A flat, greasy patch with charges at its rim poses a two-part problem for a binder. The patch rewards close-fitting nonpolar side chains, while the charged residues around it call for partners of opposite sign. A small helical protein has to satisfy both at once, with only a few side chains pointing the right way.

The target here is a CN hydrolase domain-containing protein from Bacteria, a member of a family whose enzymes typically cut carbon–nitrogen bonds. Every structure and every outcome below is computed: a structure prediction model's interface score sets the verdicts, and nothing has been measured at the bench.

Target sequence: MKIGLIQSQSHKGNIRHNIEQHKYWIDIAVAEKADLIVFPELSLTSYEPELAEKLALDQQNLGLSEFQQLSDRHQITIGIGLPTKSKSGIFISMVFFQPNLPYHIYSKQKLHPDEMPYFVAGDKMFVLTINDLKIAPAICYEGLQPEHAEKAMAYGADVYLASVAKPQQNVEKAFSHFSNIAVKYSIPVLMVNCIGHCDNFKSAGQTSIWDKNGLLIGQLDQSHEGILFYDTESQTSQQKHKGR

The starting binder is a 64-residue minibinder that meets the target with two helices.

Starting binder sequence: MKTPKEIVEEIMANAREIYRKLAKIEKKLKAGGDNEEAYKEVRNLMSEIVILLMKLQELKEKLQ

Co-folded model of the target and the binder:
């Protein structure tokens, strides 16, 4: 199957504008016959913990039916990042819109200390199944916690997919860690990162793919929007830049 | 009846509310520019709340 990783730049707090940018990338992924497209951490709002209470969408009524309609029409699974809320508080979530199935909300289980004043931790592991392939999502900081990858493997993950917002110094640390996960479990590891301003840092892009041997087989640059595709059968990558 | 886990969750929610109020005060002090001691004290309190939340999260993970 074909997985598209979107290196995007979100507009701070502007959900309506960001929805249109997400639809742009979904159209490209559909034209490239992707089975799954995944956006960076909190892609719908930008990474803005201080704005999360204002921007969080209700888990029981997200108001995002356009993505479900696109998923159904094009037979593509769409993973987007946003803050969600329930009675328990505000979560850092990935929402997966699945063809002719209910969407699924996965919430970050291991929060960075700086996130703890704004968000509550999720408590359920999730593994996405597409054509018998199992993809375990990880959200940023938790993807660097060995316990998260170990639990994903216990759930039968075939692919480990990290959705992040990381500055240059943090992304370099992540490269070594994700390569090591790929070697340790003999699975491909995918990282999708945004670019542009995030709270108090600049996200460094470099969306990347490691194969099951821990080799870097694809990587976007640090400053331009684009999409990086991974083909799970051929174990190859392909990239496209925005506007081309 | 509230469980121990629910009580911890309520304490964490209260701690987050205190942090958000401190963050508003911190921004006003930073914009005003002239009370460096108060600004440092508020920053220290915010850090202590983060440490408290980390300990409460650890406790919550040990509860059922």

The target's site combines Pro113, Met116, Pro117 and Tyr118 from a helix with the neighboring loop residues Phe119, Val120 and Ala121. Glu50 and Glu53 supply negative charge, and Lys110 supplies positive charge.

On the binder's first helix, Arg16 hydrogen-bonds to the backbone of Met116 and Phe119 and also lies against Pro117 and Val120. Tyr19 covers Pro117 and Tyr118, Arg20 forms a salt bridge with Glu53, and Lys27 forms one with Glu50. On the second helix, Val50 rests on Pro113 and Pro117, Leu53 on Met116 and Pro117, and Met54 on Pro113 and Met116. Gln57 also touches Met116, and Glu61 pairs with Lys110.

Each mutant below is compared with the template, meaning the best design so far. At first, that is the starting binder.

The first mutant changes Lys40 to Gln, on the second helix. Taken on its own, Lys40 to Gln appears to favor binding, by a plain predicted margin. Neither side chain makes steady contact with the target, so the interface doesn't explain the gain. The change removes a positive charge from the binder, but how that helps is unclear. Gln40 joins the template.

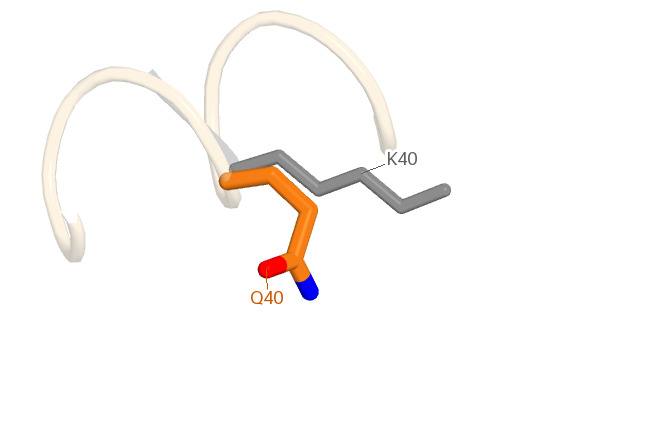
Lys40 to Gln, with the old side chain in gray and the new one in orange; target residues would be blue, but none is close enough to be drawn. Each close-up shows one of several predicted models, with close polar atoms joined by dashes; the discussion ignores those that don't recur across predictions.

Next comes Arg20 to Lys, on the first helix. When Lys20 is introduced, the complex with the target is predicted to be much weaker. Arg20 sits beside the target's Glu53 and Pro117, and although its touch is light, it can pair with the glutamate's charge. Lys20 is also positive, yet the model finds no placement for this mutant that it trusts. Charge alone is apparently not enough; arginine's larger, flatter charged group may matter. The template keeps Arg20.

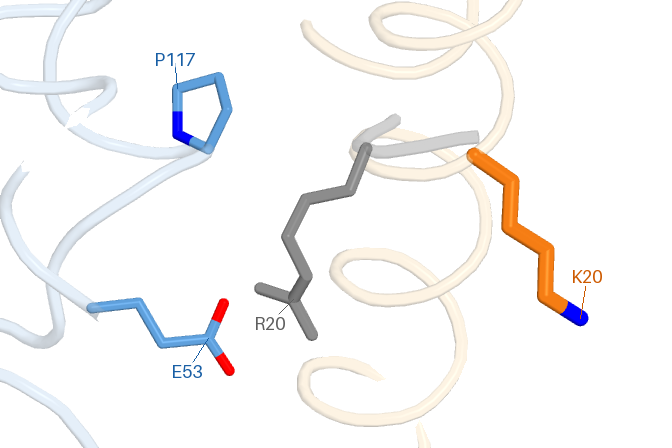
Arg20 to Lys, laid onto the earlier design's pose, near the target's Glu53 and Pro117.

The same change now appears in company: Thr3 to Ser, Arg20 to Lys and Arg43 to Lys. This triple variant, scored against the target, shows a large predicted loss in affinity. Thr3 and Arg43 have no steady contact with the target in the template, while Arg20 lies by Glu53 and Pro117. Again the modelled pose is uncertain. Since Arg20 to Lys alone gives a similarly large predicted loss, it could account for much of this one, but the other two changes can't be judged separately. The template is unchanged.

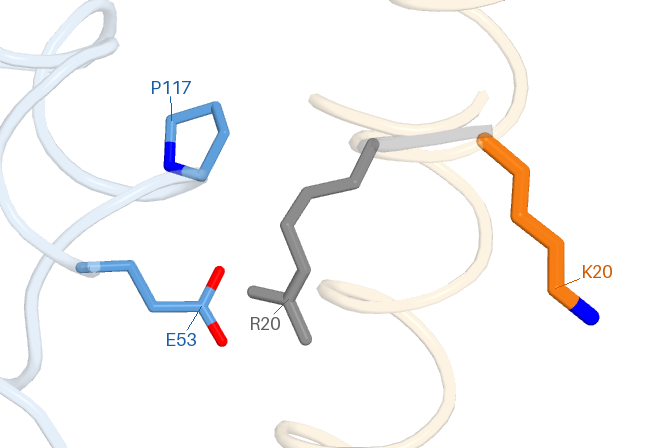
Arg20 to Lys from the triple mutant, laid onto the earlier design's pose, near the target's Glu53 and Pro117.

Attention moves to Glu48 to Asp, on the second helix. All told, the Asp48 variant is predicted to bind the target more weakly. Both residues carry a negative charge, aspartate on a shorter side chain, and neither reaches the target steadily. The contacts offer no reason for the loss. Glu48 stays in the template.

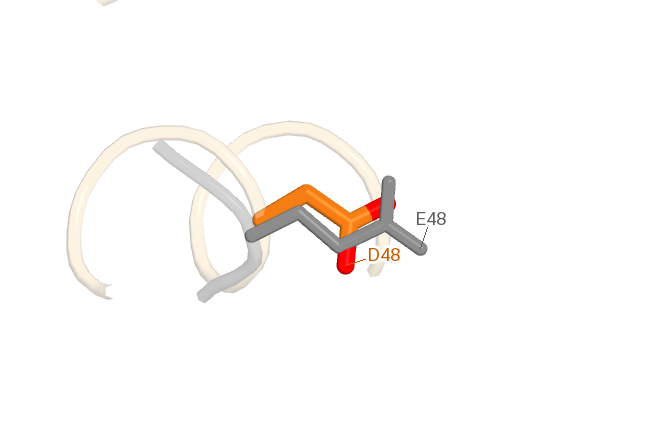
Glu48 to Asp, with no target residue close enough to be drawn.

The next mutant combines Ser47 to Glu, Glu48 to Asp and Lys55 to Gly, all on the second helix. With the three assessed together, the binder is predicted to outperform the template plainly. None of these positions steadily touches the target before or after. Asp48 was unfavorable by itself, so its effect may depend on its companions, but no mutant isolates Glu47 or Gly55. The credit belongs to the set, and the contacts don't show how it arises. All three changes enter the template.

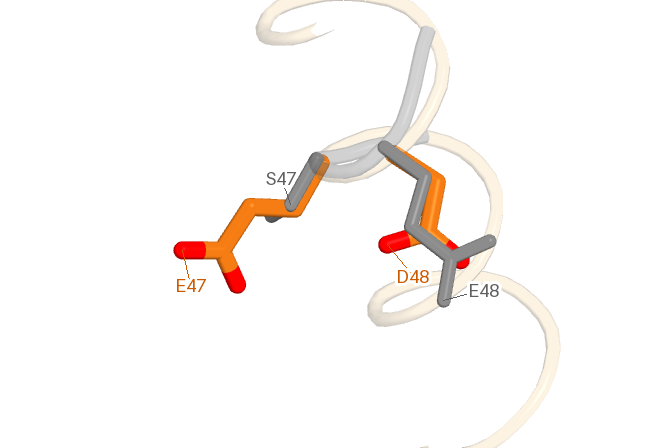
Ser47 to Glu and Glu48 to Asp, with no target residue close enough to be drawn.

Back on the first helix, the change is Arg16 to Met. Taken on its own, Arg16 to Met appears to be binding-neutral in the prediction. Arg16 hydrogen-bonds to the backbone of Met116 and Phe119 while lying against Pro117 and Val120. Met16 gives up those hydrogen bonds but covers Pro117, Tyr118, Phe119 and Val120. A plausible reading is that its long, nonpolar side chain makes up in greasy contact what it loses in polar contact. With no clear gain, the template keeps Arg16.

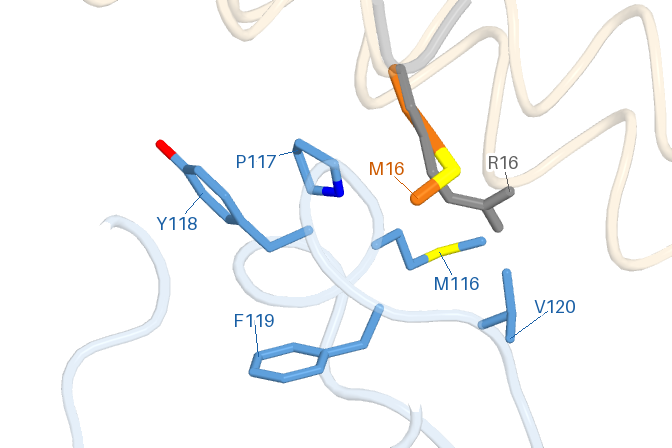
Arg16 to Met, beside the target's Met116, Pro117, Tyr118, Phe119 and Val120.

Lys27 to Asn follows, farther along the same helix. When Asn27 is introduced, the complex with the target is predicted to be weaker. Lys27 forms a salt bridge with the target's Glu50; Asn27, shorter and uncharged, makes no steady contact. The binder's Arg20 also loses its salt bridge with Glu53. Losing charge pairing along this acidic edge probably contributes to the result. Lys27 remains.

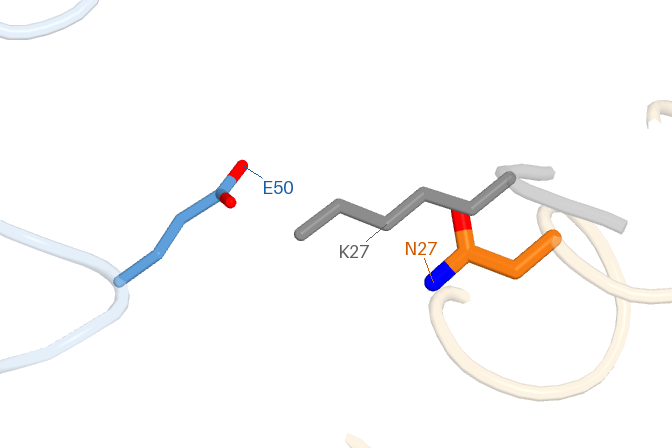
Lys27 to Asn, facing the target's Glu50.

On the second helix, Leu53 to Tyr tests a larger, aromatic side chain. This variant, scored against the target, shows a large predicted loss in affinity. Leu53 rests on Met116 and Pro117, in the nonpolar part of the site. The model has no trustworthy placement for the Tyr53 mutant, so its new contacts can't be read. Tyrosine's extra bulk and its polar hydroxyl are both possible causes. Leu53 stays.

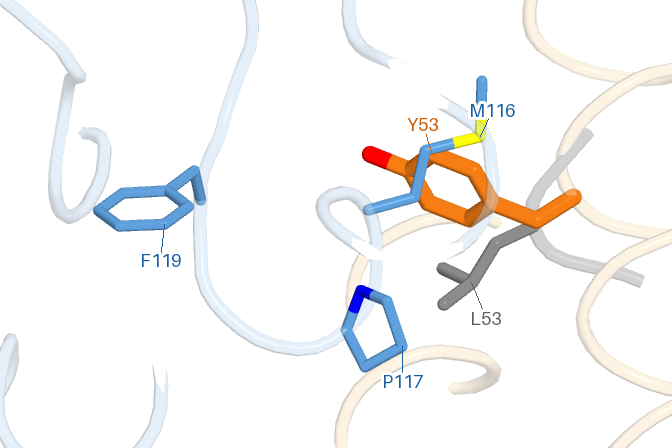
Leu53 to Tyr, near the target's Met116, Pro117 and Phe119.

Position 16 returns with Arg16 to Leu. All told, the Leu16 variant is predicted to bind the target far more weakly. Like methionine, leucine can't replace arginine's hydrogen bonds to the backbone of Met116 and Phe119. But leucine is also shorter and branched, so it may not recover the broad cover that Met16 provides. That remains tentative, because the modelled pose is unreliable. The template still has Arg16.

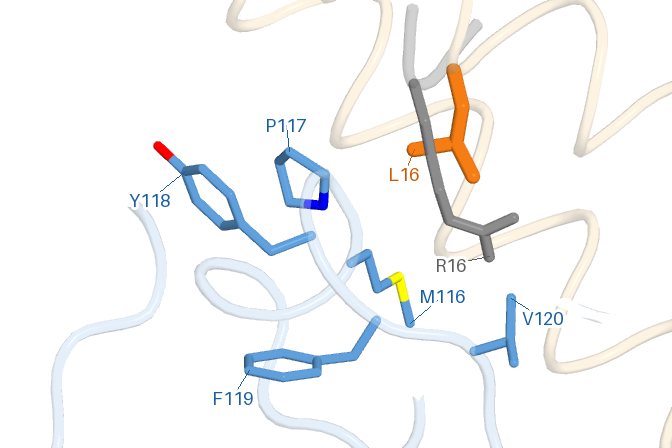
Arg16 to Leu, near the target's Met116, Pro117, Tyr118, Phe119 and Val120.

Three contact positions change together in Tyr19 to Ala, Lys27 to Tyr and Met54 to Val. With this trio assessed, the binder is predicted to underperform the template by a wide margin. In the template, Tyr19 covers Pro117 and Tyr118, Lys27 pairs with Glu50, and Met54 rests on Pro113 and Met116. The mutant puts all of those contacts at risk, and its pose is not dependable. Smaller side chains at 19 and 54 and a lost charge at 27 could each hurt, but the loss can't be divided among them. None is kept.

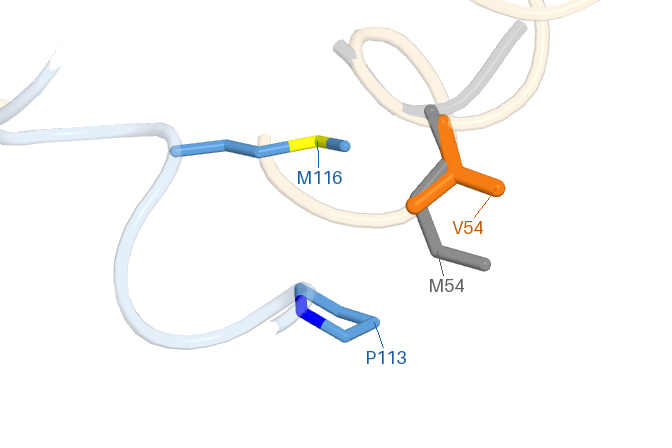
Met54 to Val from the triple mutant, near the target's Pro113 and Met116.

Val50 to Leu is a small step up in size on the second helix. Taken on its own, Val50 to Leu appears to disfavor binding strongly in the prediction. Val50 touches both Pro113 and Pro117, whereas Leu50 keeps only Pro117. Nearby, Arg20 trades its salt bridge with Glu53 for a hydrogen bond to the backbone of Pro117. The longer side chain may fit less well here and unsettle its surroundings. Val50 stays.

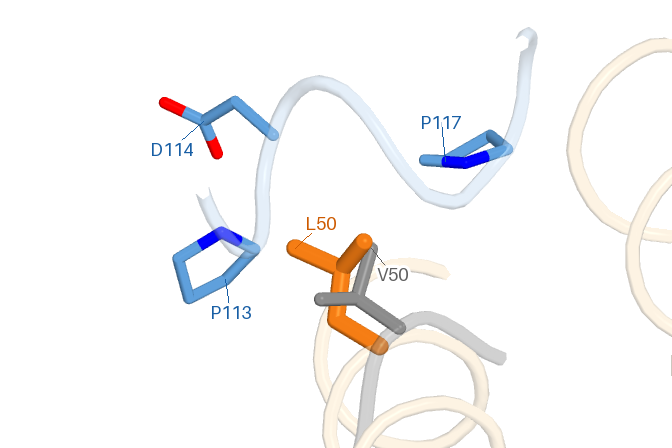
Val50 to Leu, near the target's Pro113, Asp114 and Pro117.

Leu53 to Phe brings an aromatic ring without tyrosine's hydroxyl. When Phe53 is introduced, the complex with the target is predicted to be much weaker. Phe53 still rests on Met116 and Pro117, just as Leu53 does. The differences lie around it: Arg16 loses its contact with Val120, and Met54 loses its contact with Met116. The bulkier ring probably disturbs its neighbors. The template keeps Leu53.

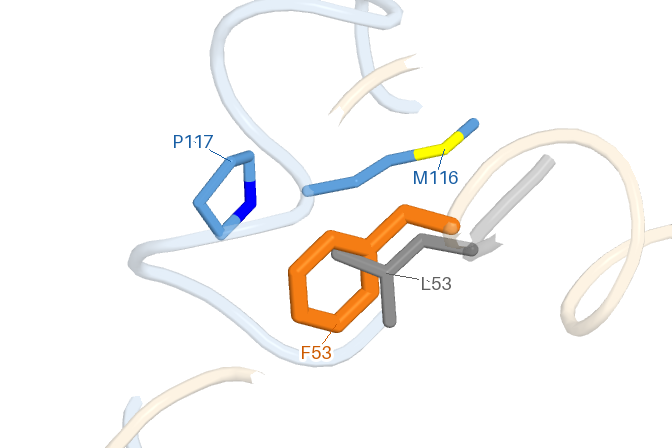
Leu53 to Phe, against the target's Met116 and Pro117.

Another branched side chain is tried in Arg16 to Ile. The Ile16 variant, scored against the target, shows a large predicted loss in affinity. Arginine's hydrogen bonds to the backbone of Met116 and Phe119 are again beyond the new side chain, and no reliable pose shows what replaces them. Ile16 resembles Leu16 in being nonpolar, branched and shorter than arginine, which may leave Pro117 and Val120 poorly covered. Arg16 is retained.

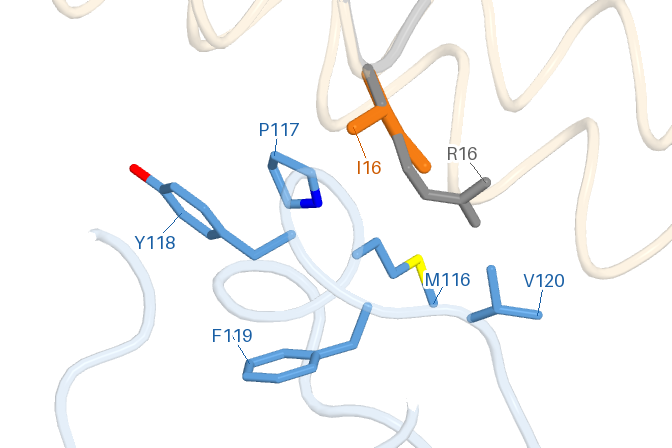
Arg16 to Ile, laid onto the earlier design's pose, near the target's Met116, Pro117, Tyr118, Phe119 and Val120.

Val50 to Ala takes the opposite direction in size from leucine. All told, the Ala50 variant is predicted to bind the target far more weakly. Val50's firm contact with Pro113 and Pro117 gives way to a faint touch on Pro113, Met116 and Pro117. Alanine is probably too small to fill the space. The binder's Lys5 also loses a salt bridge with the target's Asp123, whose share in the result is unknown. Val50 stays.

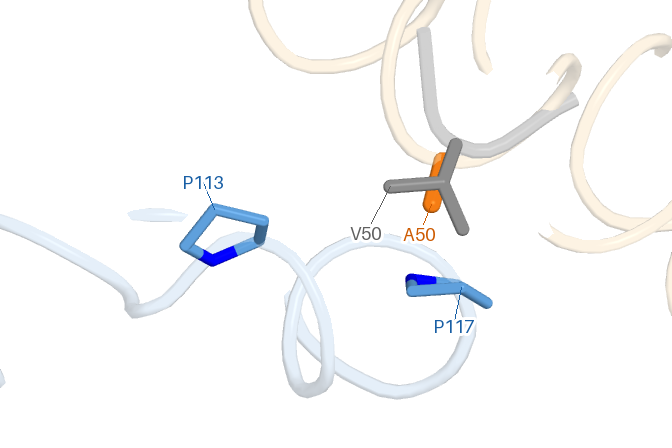
Val50 to Ala, near the target's Pro113 and Pro117.

On the first helix, Ala23 to Leu enlarges a side chain that has no steady contact with the target. With Leu23 assessed, the binder is predicted to outperform the template plainly. Leu23 now lies against Glu50 and Tyr118, adding nonpolar surface between Tyr19 and Lys27. The gain comes even though Lys5 loses its salt bridge with Asp123, so that pairing seems dispensable here. The new contact is the likeliest reason for the improvement. Leu23 joins the template.

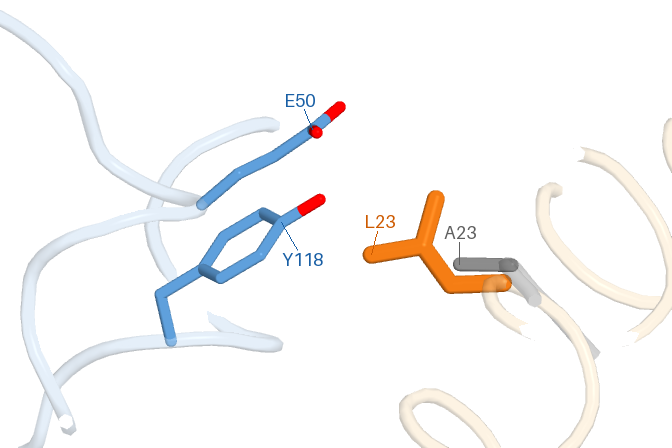
Ala23 to Leu, beside the target's Glu50 and Tyr118.

Near the end of the second helix, the change is Glu61 to Pro. Taken on its own, Glu61 to Pro appears to disfavor binding in the prediction. Glu61 forms a salt bridge with the target's Lys110; Pro61 has no charge and makes no steady contact. Proline also tends to disrupt helices, so the lost charge pair and a disturbed backbone could both contribute. Glu61 remains.

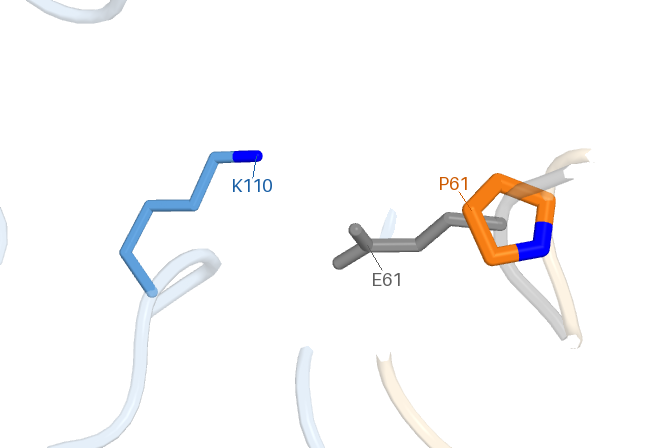
Glu61 to Pro, near the target's Lys110.

Leu53 to Asn replaces a nonpolar side chain with a polar one of similar size. When Asn53 is introduced, the complex with the target is predicted to be much weaker. Leu53's place against Met116 and Pro117 suits a greasy side chain, and asparagine's polarity is a likely handicap there. The mutant's pose is too uncertain to show what contacts remain. The template keeps Leu53.

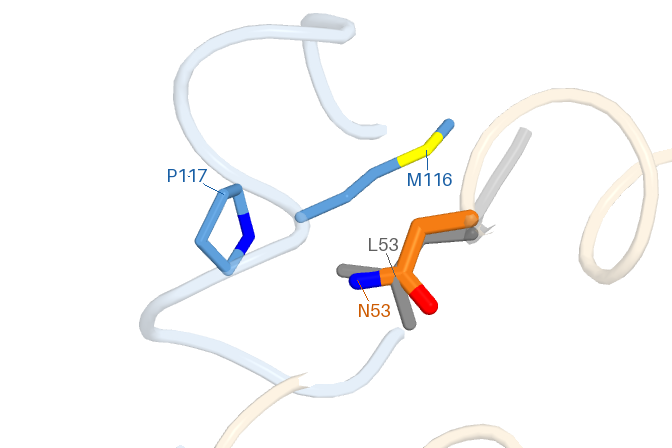
Leu53 to Asn, near the target's Met116 and Pro117.

The best design overall is therefore the template with Leu23, Gln40, Glu47, Asp48 and Gly55. It is predicted to bind far more strongly than the starting binder, through a confidently modelled interface that keeps the original contacts and adds those of Leu23.

Final binder sequence: MKTPKEIVEEIMANAREIYRKLLKIEKKLKAGGDNEEAYQEVRNLMEDIVILLMGLQELKEKLQ

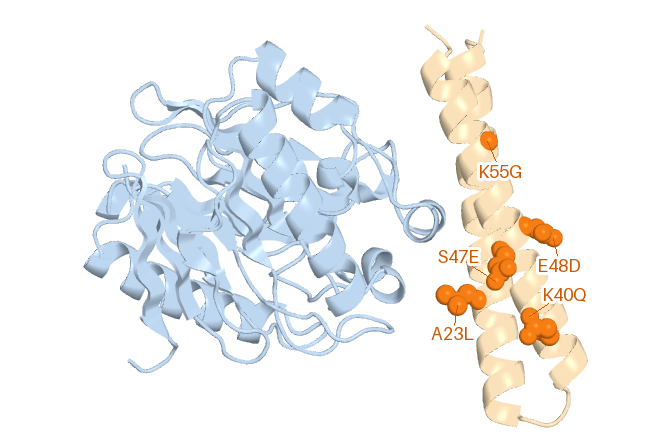
The whole final complex, with the target in pale blue, the binder in pale orange and the side chains that differ from the start as orange spheres.

What does this target want from a binder? The predictions favor a compact nonpolar center on the second helix. Leu53 belongs against Met116 and Pro117, where aromatic Tyr and Phe and polar Asn all fare badly. Val50 suits Pro113 and Pro117, with Ala and Leu both disfavored on either side of it in size. Met54 and Tyr19 also cover this patch, but they were changed only in a group, so their individual importance is unsettled. Gln57, which touches Met116, was never tested.

Around that center, the predictions favor matched charges: Arg20 toward Glu53, Lys27 toward Glu50 and Glu61 toward Lys110. Lysine is a poor stand-in for Arg20, and proline is best avoided at 61. Position 16 wants a long side chain, with Arg and Met predicted to be about equal and the shorter, branched Leu and Ile much worse. Position 23 rewards a leucine that reaches Glu50 and Tyr118. Away from the interface, Gln40 and the combined changes at 47, 48 and 55 are favored too, but for reasons the contacts don't reveal, so they are weaker guides for a new design.